# An antibody Fv against a bacterial helix-turn-helix domain-containing protein

The target's sequence: MDNEKSGRWLPLLEYAVCKGMSVSTLRRRIKANKIQYELREGKYFLWDDGSFPLEDSNKVVQDLKEEIADLKTYIQYLENNQN

The starting Fv, numbered sequentially along each chain: VH: QVQLVQSGAEVKKPGSSVKVSCKASGGSISELLISWVRQAPGQGLEWMGWIFPKYDATNYAQKFQGRVIITADESSNTAYMELNSLKSEDTAVYYCAKMKLTDDSADDSDYELYFDIWGQGTMVTVSS VL: DIVLTQTPLSLPVSLGDQASISCRSSQSLLDSDGNSYLHWYLQKPGQSPKLLIYKASNRYSGVPDRFSGSGSGTDFTLKISRVEAEDLGVYFCSQNYDKSKSTFGAGTKLELK

Predicted complex (target, then binder):
């Protein structure tokens, strides 16, 4: 296990800032087991090895499209229910 | 309480560089997320980039990519912003600002991310 | 980049007036956590900016309750119910929806008629 030599654990928000990712995207990746994480006292910590996980370009684009679609749907739900 | 004190005003010629310092007190610079924001005379605020020394991480606004270098020196507890290839439109007050990062509560669903502590500003004048 | 458009750019008032300042975003600032990451700052003459409102509607500590923020998604408003002399200056909206980048509106100068 080589990740301990070159990485560190970041709280969810600090990871989001450093990596330029939304918190909702990170929660989705945690749920899908696509990112290494620990749960400490009810808070997520994410493993940062200094790199961004590399995926096939088509998979990355598709994942981003799905995230956009999910956010648009959630926004529509919230806006409709605020009335 | 963290405080940020910046270096004094500078007058520079076009094509030169400037390096503005931002000394932290009341906390370690290594634990802070420090942004640089500038304001041309009579104009609005323009975010330039940040440094997060704890994670050895930086990010720059696209407009300044390649011209700005943001660093931190833990031994002097000071952050720096260097802007290269100066032009007259770079005449501005340059601020350093600490961003507050708070993960409020146990479920990570309520957090704060904004500029809470600002340096006093450093006037940089670029003229021939 | 996310563009914030403030209107008006200049807002002349009399003391005691209600003031209303708009900020419109080129993209939704509403995150899936239900918060809009739009903040309001006041810069008084000769001073650094200071935070007034965070996440669209939350008053920062020590900010008088005559300041209120509203809106969600793309359209946001800052209201001052009764303008006092200490409220004069330039108001900026700012976004942190993109957690790694910030942008600012052009500012609204609140000034005496």
């Amino acid at each position: 296990m080589d990740n301990e030599k070159s990485g560190r654990w970041l709280p969810l928000l600090e990871y989001a800032v450093c990596k330029g990712m939304s918190v909702s995207t990170l929660r989705r990746r945690i749920k899908a087991n696509k990112i290494q994480y620990e749960l400490r006292e009810g808070k997520y910590f994410l493993w940062d090895d200094g790199s961004f996980p590399l995926e096939d370009s088509n998979k990355v684009v598709q994942d981003l499209k799905e995230e956009i679609a999910d956010l648009k749907t959630y926004i529509q739900y919230l806006e409709n229910n605020q009335n | 309480q963290v405080q940020l004190v910046q270096s004094g005003a500078e007058v520079k010629k076009p094509g030169s560089s400037v390096k503005v310092s931002c000394k932290a007190s009341g906390g370690s610079i290594s634990e802070l997320l420090i942004s640089w924001v500038r304001q041309a005379p009579g104009q609005g605020l323009e975010w330039m980039g940040w440094i997060f020394p704890k994670y050895d991480a930086t990010n720059y606004a696209q407009k300044f990519q390649g011209r700005v270098i943001i660093t931190a020196d833990e031994s002097s507890n000071t952050a720096y912003m260097e802007l290269n290839s100066l032009k007259s439109e770079d005449t501005a007050v340059y601020y350093c600002a600490k961003m507050k990062l708070t993960d409020d509560s146990a479920d990570d669903s309520d957090y704060e991310l904004y500029f809470d502590i600002w340096g006093q500003g450093t006037m940089v004048t670029v003229s021939s | 980049d996310i563009v914030l458009t403030q209107t008006p750019l200049s807002l002349p008032v009399s003391l005691g007036d209600q003031a209303s300042i708009s900020c419109r975003s080129s993209q939704s600032l509403l995150d899936s956590d239900g918060n809009s990451y739009l903040h309001w700052y006041l810069q008084k003459p000769g001073q650094s900016p200071k935070l007034l409102i965070y996440k669209a509607s939350n008053r920062y500590s020590g900010v008088p309750d005559r300041f209120s923020g509203s809106g969600s998604g793309t359209d946001f408003t800052l209201k001052i119910s009764r303008v006092e002399a200490e409220d004069l200056g330039v108001y900026f909206c700012s976004q942190n929806y993109d957690k790694s980048k910030s942008t600012f509106g052009a500012g609204t100068k609140l000034e005496l008629k």

All structures and binding effects here are computed; none is measured.

## The target's Ala16 and Val17

We begin with light-chain K99P, in CDR-L3, where the lysine rests against the target's Ala16 and Val17. The substitution is predicted to make the Fv bind better, so this design becomes the parent, the one we build on. Proline keeps those contacts and adds target Ser22. Its compact ring probably suits this nonpolar patch and may steady the loop.

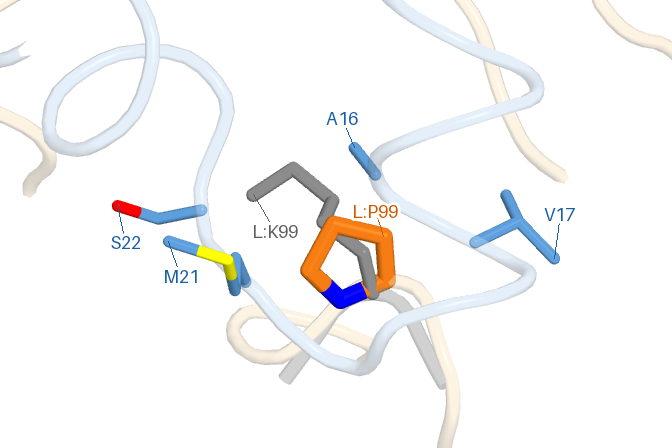
Light-chain K99P beside target Ala16, Val17 and Ser22, with the old side chain gray, the new one orange and target residues blue. Each close-up shows one of several predicted models, with close polar atoms joined by dashes; a bond that most other predictions lack is treated as absent in the text.

## Around the target's Glu14 and Lys43

Round two combines heavy-chain Y55R and D104L with light-chain D98E. Heavy-chain Tyr55, in CDR-H2, lies against the target's Arg8, Leu10, Glu14 and Cys18 and hydrogen-bonds to Glu14. The aspartates only graze the target, heavy-chain Asp104 at Lys43 and light-chain Asp98 at Gly20 and Met21. The variant brings no predicted gain or loss, and the parent stays. The arginine forms a salt bridge with Glu14 and the leucine meets Leu12, while the glutamate finds no lasting partner. New contacts need not add up to an advantage.

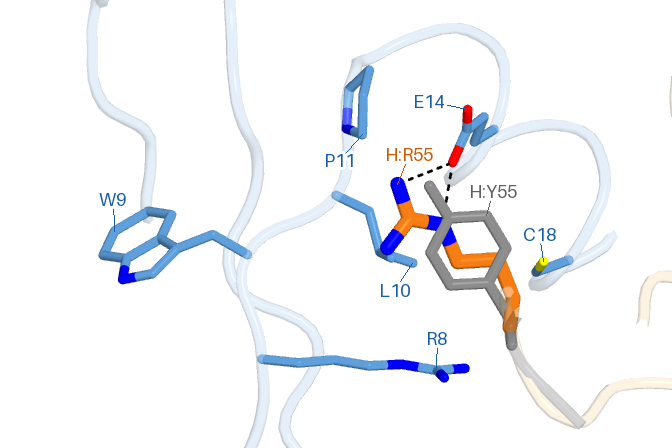
Heavy-chain Y55R among target Arg8, Leu10, Glu14 and Cys18.

Next, heavy-chain Y55F removes just the hydroxyl from that tyrosine. On this prediction, binding would be weaker. The ring keeps its neighbours, but target Glu14 loses both the hydrogen bond and its salt bridge with heavy-chain Lys54. Whether those losses cause the decline is uncertain.

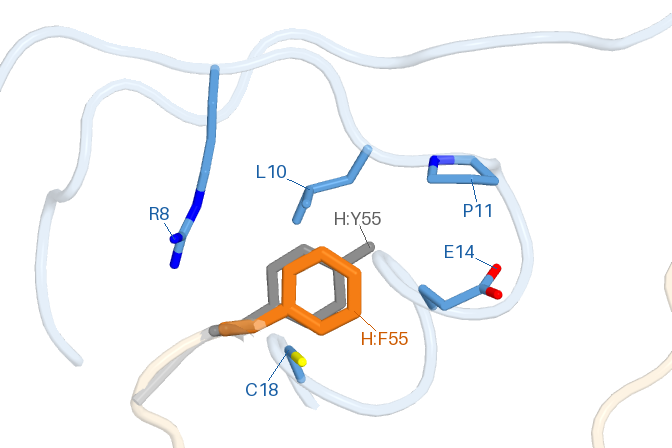
Heavy-chain Y55F near target Arg8, Leu10, Glu14 and Cys18.

Round four is heavy-chain A106P, in CDR-H3, where alanine shares a backbone hydrogen bond with target Gly42. Versus the parent, it is expected to bind about equally well, and we leave it behind. Proline, which has no amide hydrogen, loses that bond. Heavy-chain Asp103 and Ser105 gain backbone hydrogen bonds with target Lys43, perhaps compensating.

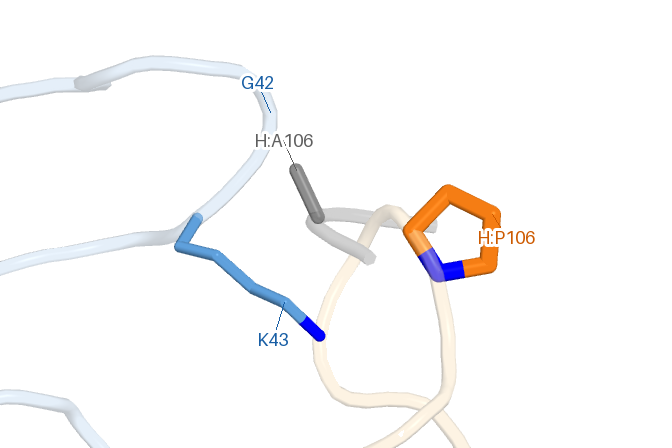
Heavy-chain A106P beside target Gly42 and Lys43.

Now we pair heavy-chain Y55M and D108Q, replacing the tyrosine at target Glu14 and an aspartate salt-bridged to target Arg27. In summary, it is a predicted setback. Methionine covers the tyrosine's patch without bonding to Glu14, and glutamine only brushes Arg27. Losing the charge pair may matter, but we cannot separate the substitutions.

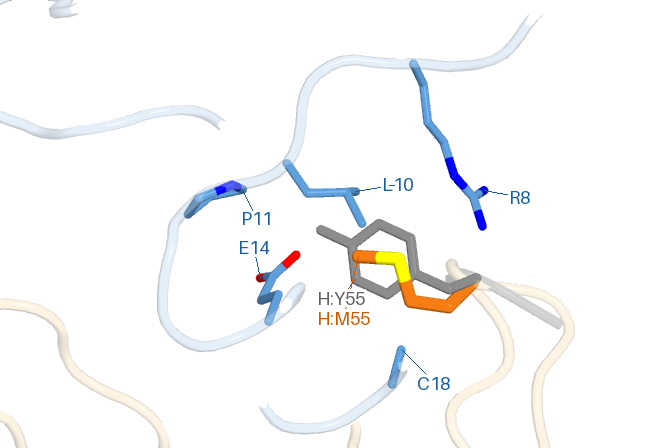
Heavy-chain Y55M among target Arg8, Leu10, Glu14 and Cys18.

Round six tries heavy-chain Y55L alone, at the same site over target Leu10 and Cys18. In the model, the Fv binds much as before, so the parent stands. Leucine touches Arg8 and Glu14, and light-chain Asp31 gains a salt bridge with target Arg27. Leucine also lacks a hydroxyl, so that absence alone cannot explain phenylalanine's result.

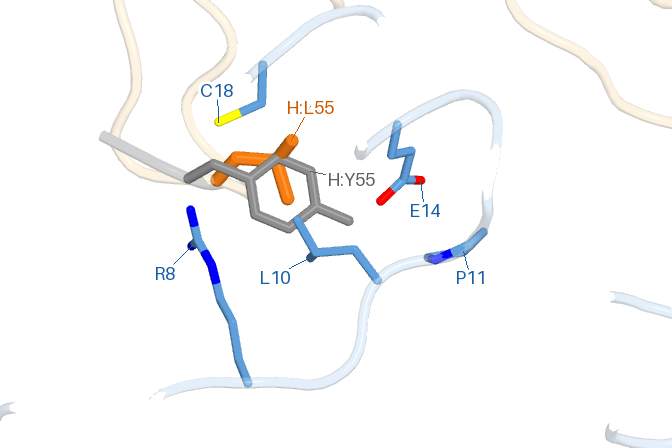
Heavy-chain Y55L near target Arg8, Leu10 and Glu14.

## The CDR-H3 and light-chain loops

Round seven brings heavy-chain D104G and S105Y with light-chain S32D. Both old heavy-chain residues skim target Lys43, with the serine also near Arg27 and Gly42; the light-chain serine, in CDR-L1, hydrogen-bonds to target Ser24. This variant is a keeper, predicted to bind better, and is our new parent. The tyrosine settles against Gly42 and Lys43, and the new aspartate forms a salt bridge with Arg28. Broader contact, complementary charge and glycine's flexibility could each contribute.

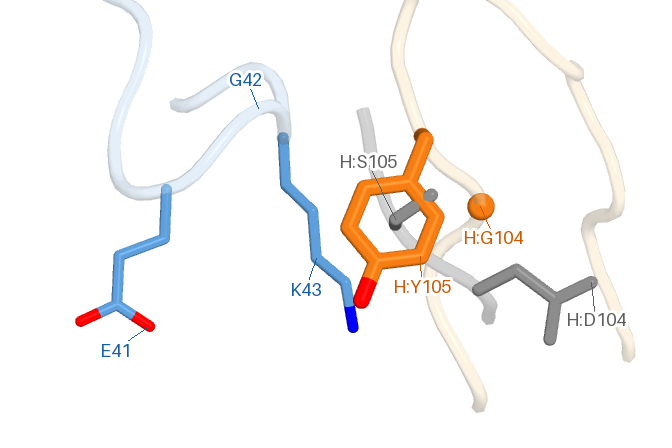
Heavy-chain S105Y and D104G beside target Glu41, Gly42 and Lys43.

Then come heavy-chain Y105D and light-chain D31S and P99W. The tyrosine covers target Gly42 and Lys43, the aspartate grazes Val23 and Ser24, and the proline sits on Ala16 and Val17. On this prediction, binding would be much weaker. The new aspartate pairs with Lys43, the serine bonds to Ser24, and tryptophan spreads toward Leu13 and Val23. However, tryptophan and heavy-chain Leu101 both leave Val17, and light-chain Asp33 loses its salt bridge with Arg27. The bulky ring may disturb the fit, though the blame could be shared.

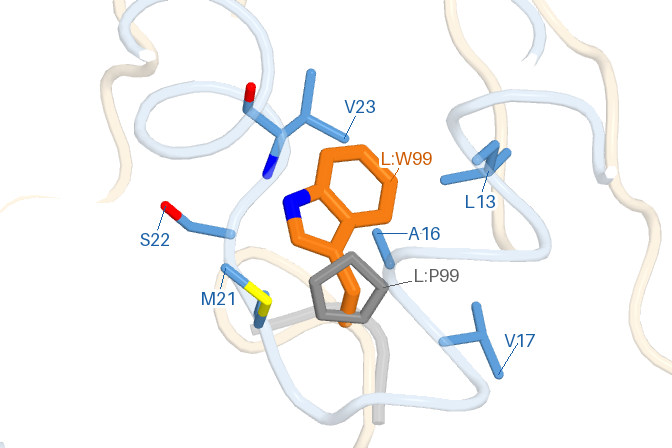
Light-chain P99W near target Leu13, Ala16, Val17, Ser22 and Val23.

Round nine joins heavy-chain E112D, at a glutamate just reaching target Leu13, to light-chain P99G, at the proline over Ala16 and Val17. Versus the parent, the pair is predicted to bind worse. Aspartate stays marginal, while glycine makes only faint contact. Losing the ring's surface and stiffness is a plausible, unproven reason.

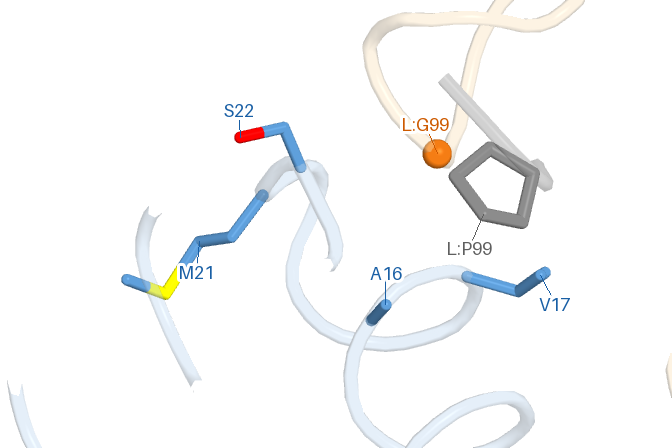
Light-chain P99G beside target Ala16, Val17 and Met21.

Round ten changes that proline and the tyrosine at target Glu14, through light-chain P99L and heavy-chain Y55H. The computed verdict is a setback. Histidine hydrogen-bonds to Arg8 and Glu14, while leucine trades Ala16 for Leu13, and heavy-chain Tyr111 loses its packing against Leu12 and Arg27. Either substitution could be responsible.

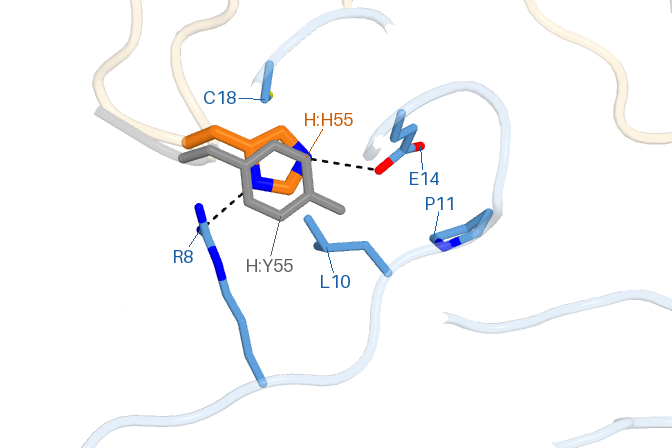
Heavy-chain Y55H among target Arg8, Leu10, Glu14 and Cys18.

## The helical face from Leu12 to Arg27

Round eleven replaces aromatic residues with heavy-chain W50L, F52R and Y111D. The tryptophan touches target Val17 and the phenylalanine Glu14; the tyrosine spans Leu12, Leu13, Val23 and Arg27, hydrogen-bonding to the last. Together, the substitutions are predicted to make the Fv bind far worse. Leucine retains Val17, and the arginine and aspartate form salt bridges with Glu14 and Arg27 respectively. Yet heavy-chain Lys54 and Tyr55 lose their bonds to Glu14, suggesting that arginine displaces existing partners. The lost aromatic surface may also count.

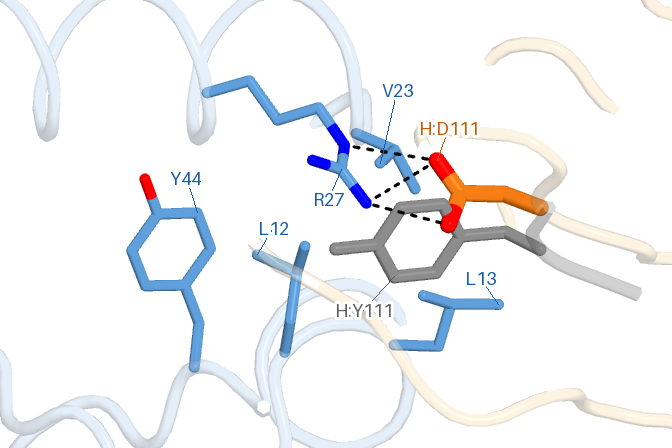
Heavy-chain Y111D near target Leu12, Leu13, Val23 and Arg27.

Next, heavy-chain Y111Q changes the same broadly engaged tyrosine, and light-chain D98F changes an aspartate lying against target Gly20. We keep this variant as the parent, since it is expected to bind better. Glutamine retains only Leu13, while phenylalanine lies against Met21 and Ser22. A ring beside methionine could offset the tyrosine's lost contacts, but neither substitution is tested alone.

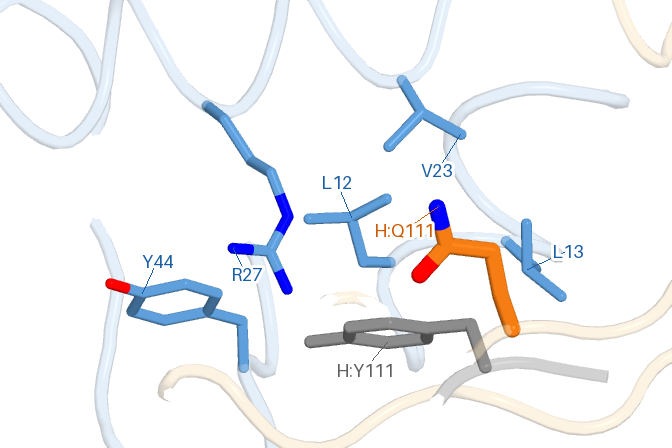
Heavy-chain Y111Q near target Leu12, Leu13, Val23 and Arg27.

Round thirteen is light-chain S100G, where serine touches target Val17 and hydrogen-bonds to its backbone. On this prediction, binding would be essentially unchanged, so serine stays. Glycine loses the bond and hardly reaches Val17, suggesting that the bond contributes little.

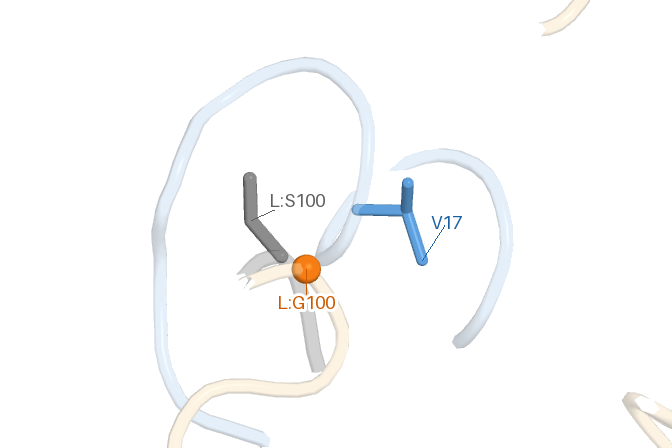
Light-chain S100G beside target Val17.

Now heavy-chain Y55D and L113V replace the tyrosine bonded to target Glu14 and a leucine at the fringe of Leu13. Versus the parent, they are modelled to bind about equally well, and neither is adopted. Valine meets Leu13 more fully, while aspartate keeps Cys18 but puts negative charge near Glu14. The contacts do not explain why that is tolerated.

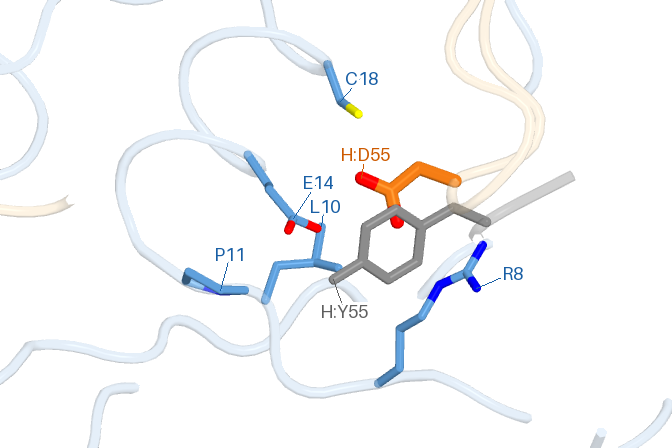
Heavy-chain Y55D near target Arg8, Glu14 and Cys18.

Round fifteen is heavy-chain D103S. This aspartate touches target Pro11 and Leu13, hydrogen-bonds to the backbone of Leu12 and Leu13, and uses its own backbone to bond with Lys43. The prediction amounts to a setback. Serine keeps only a contact with Lys43, and heavy-chain Leu101 loses Leu13. The carboxylate probably caps the start of the target's helix, where backbone amides are exposed; serine, shorter and uncharged, seems a poor replacement.

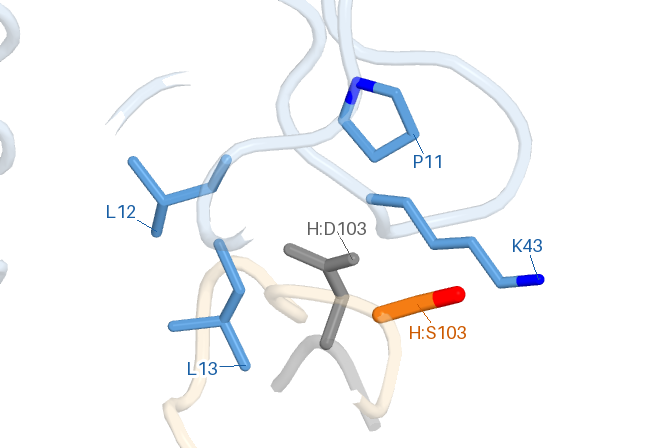
Heavy-chain D103S near target Pro11, Leu12, Leu13 and Lys43.

Round sixteen combines heavy-chain L33V and A57S with light-chain F98A. The leucine touches target Val17, the alanine grazes Cys18, and the phenylalanine covers Met21 and Ser22. These substitutions are predicted to make the Fv bind worse. Valine loses consistent contact, serine remains peripheral, and the new alanine scarcely reaches Met21 or Ser22. Reduced nonpolar coverage is the likely cause, though we cannot apportion it.

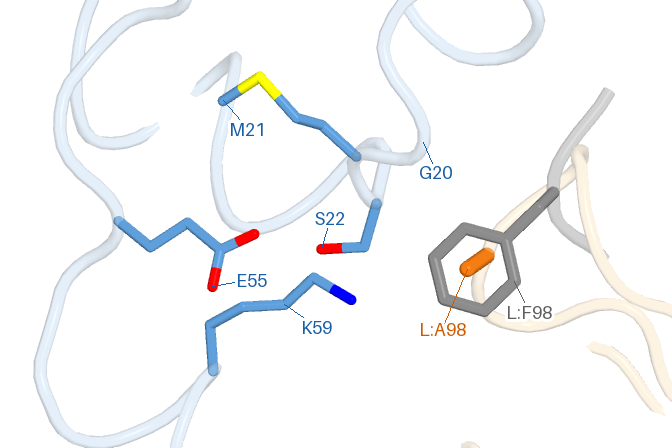
Light-chain F98A near target Gly20, Met21 and Ser22.

## The whole interface

The best design comes from round twelve, carrying heavy-chain D104G, S105Y and Y111Q and light-chain S32D, D98F and K99P. It is predicted to bind far better than the starting Fv, with a confidently modelled interface.

Its sequence: VH: QVQLVQSGAEVKKPGSSVKVSCKASGGSISELLISWVRQAPGQGLEWMGWIFPKYDATNYAQKFQGRVIITADESSNTAYMELNSLKSEDTAVYYCAKMKLTDGYADDSDQELYFDIWGQGTMVTVSS VL: DIVLTQTPLSLPVSLGDQASISCRSSQSLLDDDGNSYLHWYLQKPGQSPKLLIYKASNRYSGVPDRFSGSGSGTDFTLKISRVEAEDLGVYFCSQNYFPSKSTFGAGTKLELK

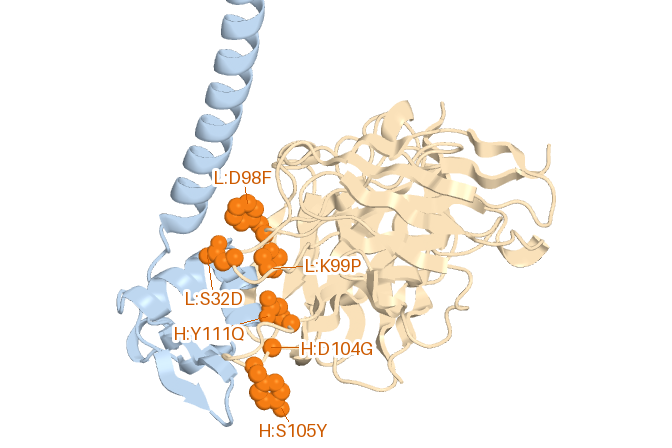
The final complex, with the target pale blue, the binder pale orange and side chains that differ from the start as orange spheres.

So what does this target want? The predictions favor nonpolar cover over its Leu13, Ala16 and Val17, supplied by heavy-chain Leu33, Trp50 and Leu101 and a compact proline at light-chain 99. They favor an aspartate at heavy-chain 103 for the backbone of target Leu12 and Leu13. At target Glu14, the best design keeps heavy-chain Phe52, Lys54 and Tyr55; position 55 accepts some replacements, but no design that changes it improves.

With less certainty, because they arrive in groups, the predictions favor aromatic rings at heavy-chain 105, against target Gly42 and Lys43, and at light-chain 98, against Met21 and Ser22. The same caution applies to the aspartate at light-chain 32, which pairs with target Arg28 while light-chain Asp33 holds Arg27.

The predictions argue against replacing the proline or the capping aspartate, shrinking several nonpolar contacts together, and trading aromatic surface for salt bridges that displace existing bonds.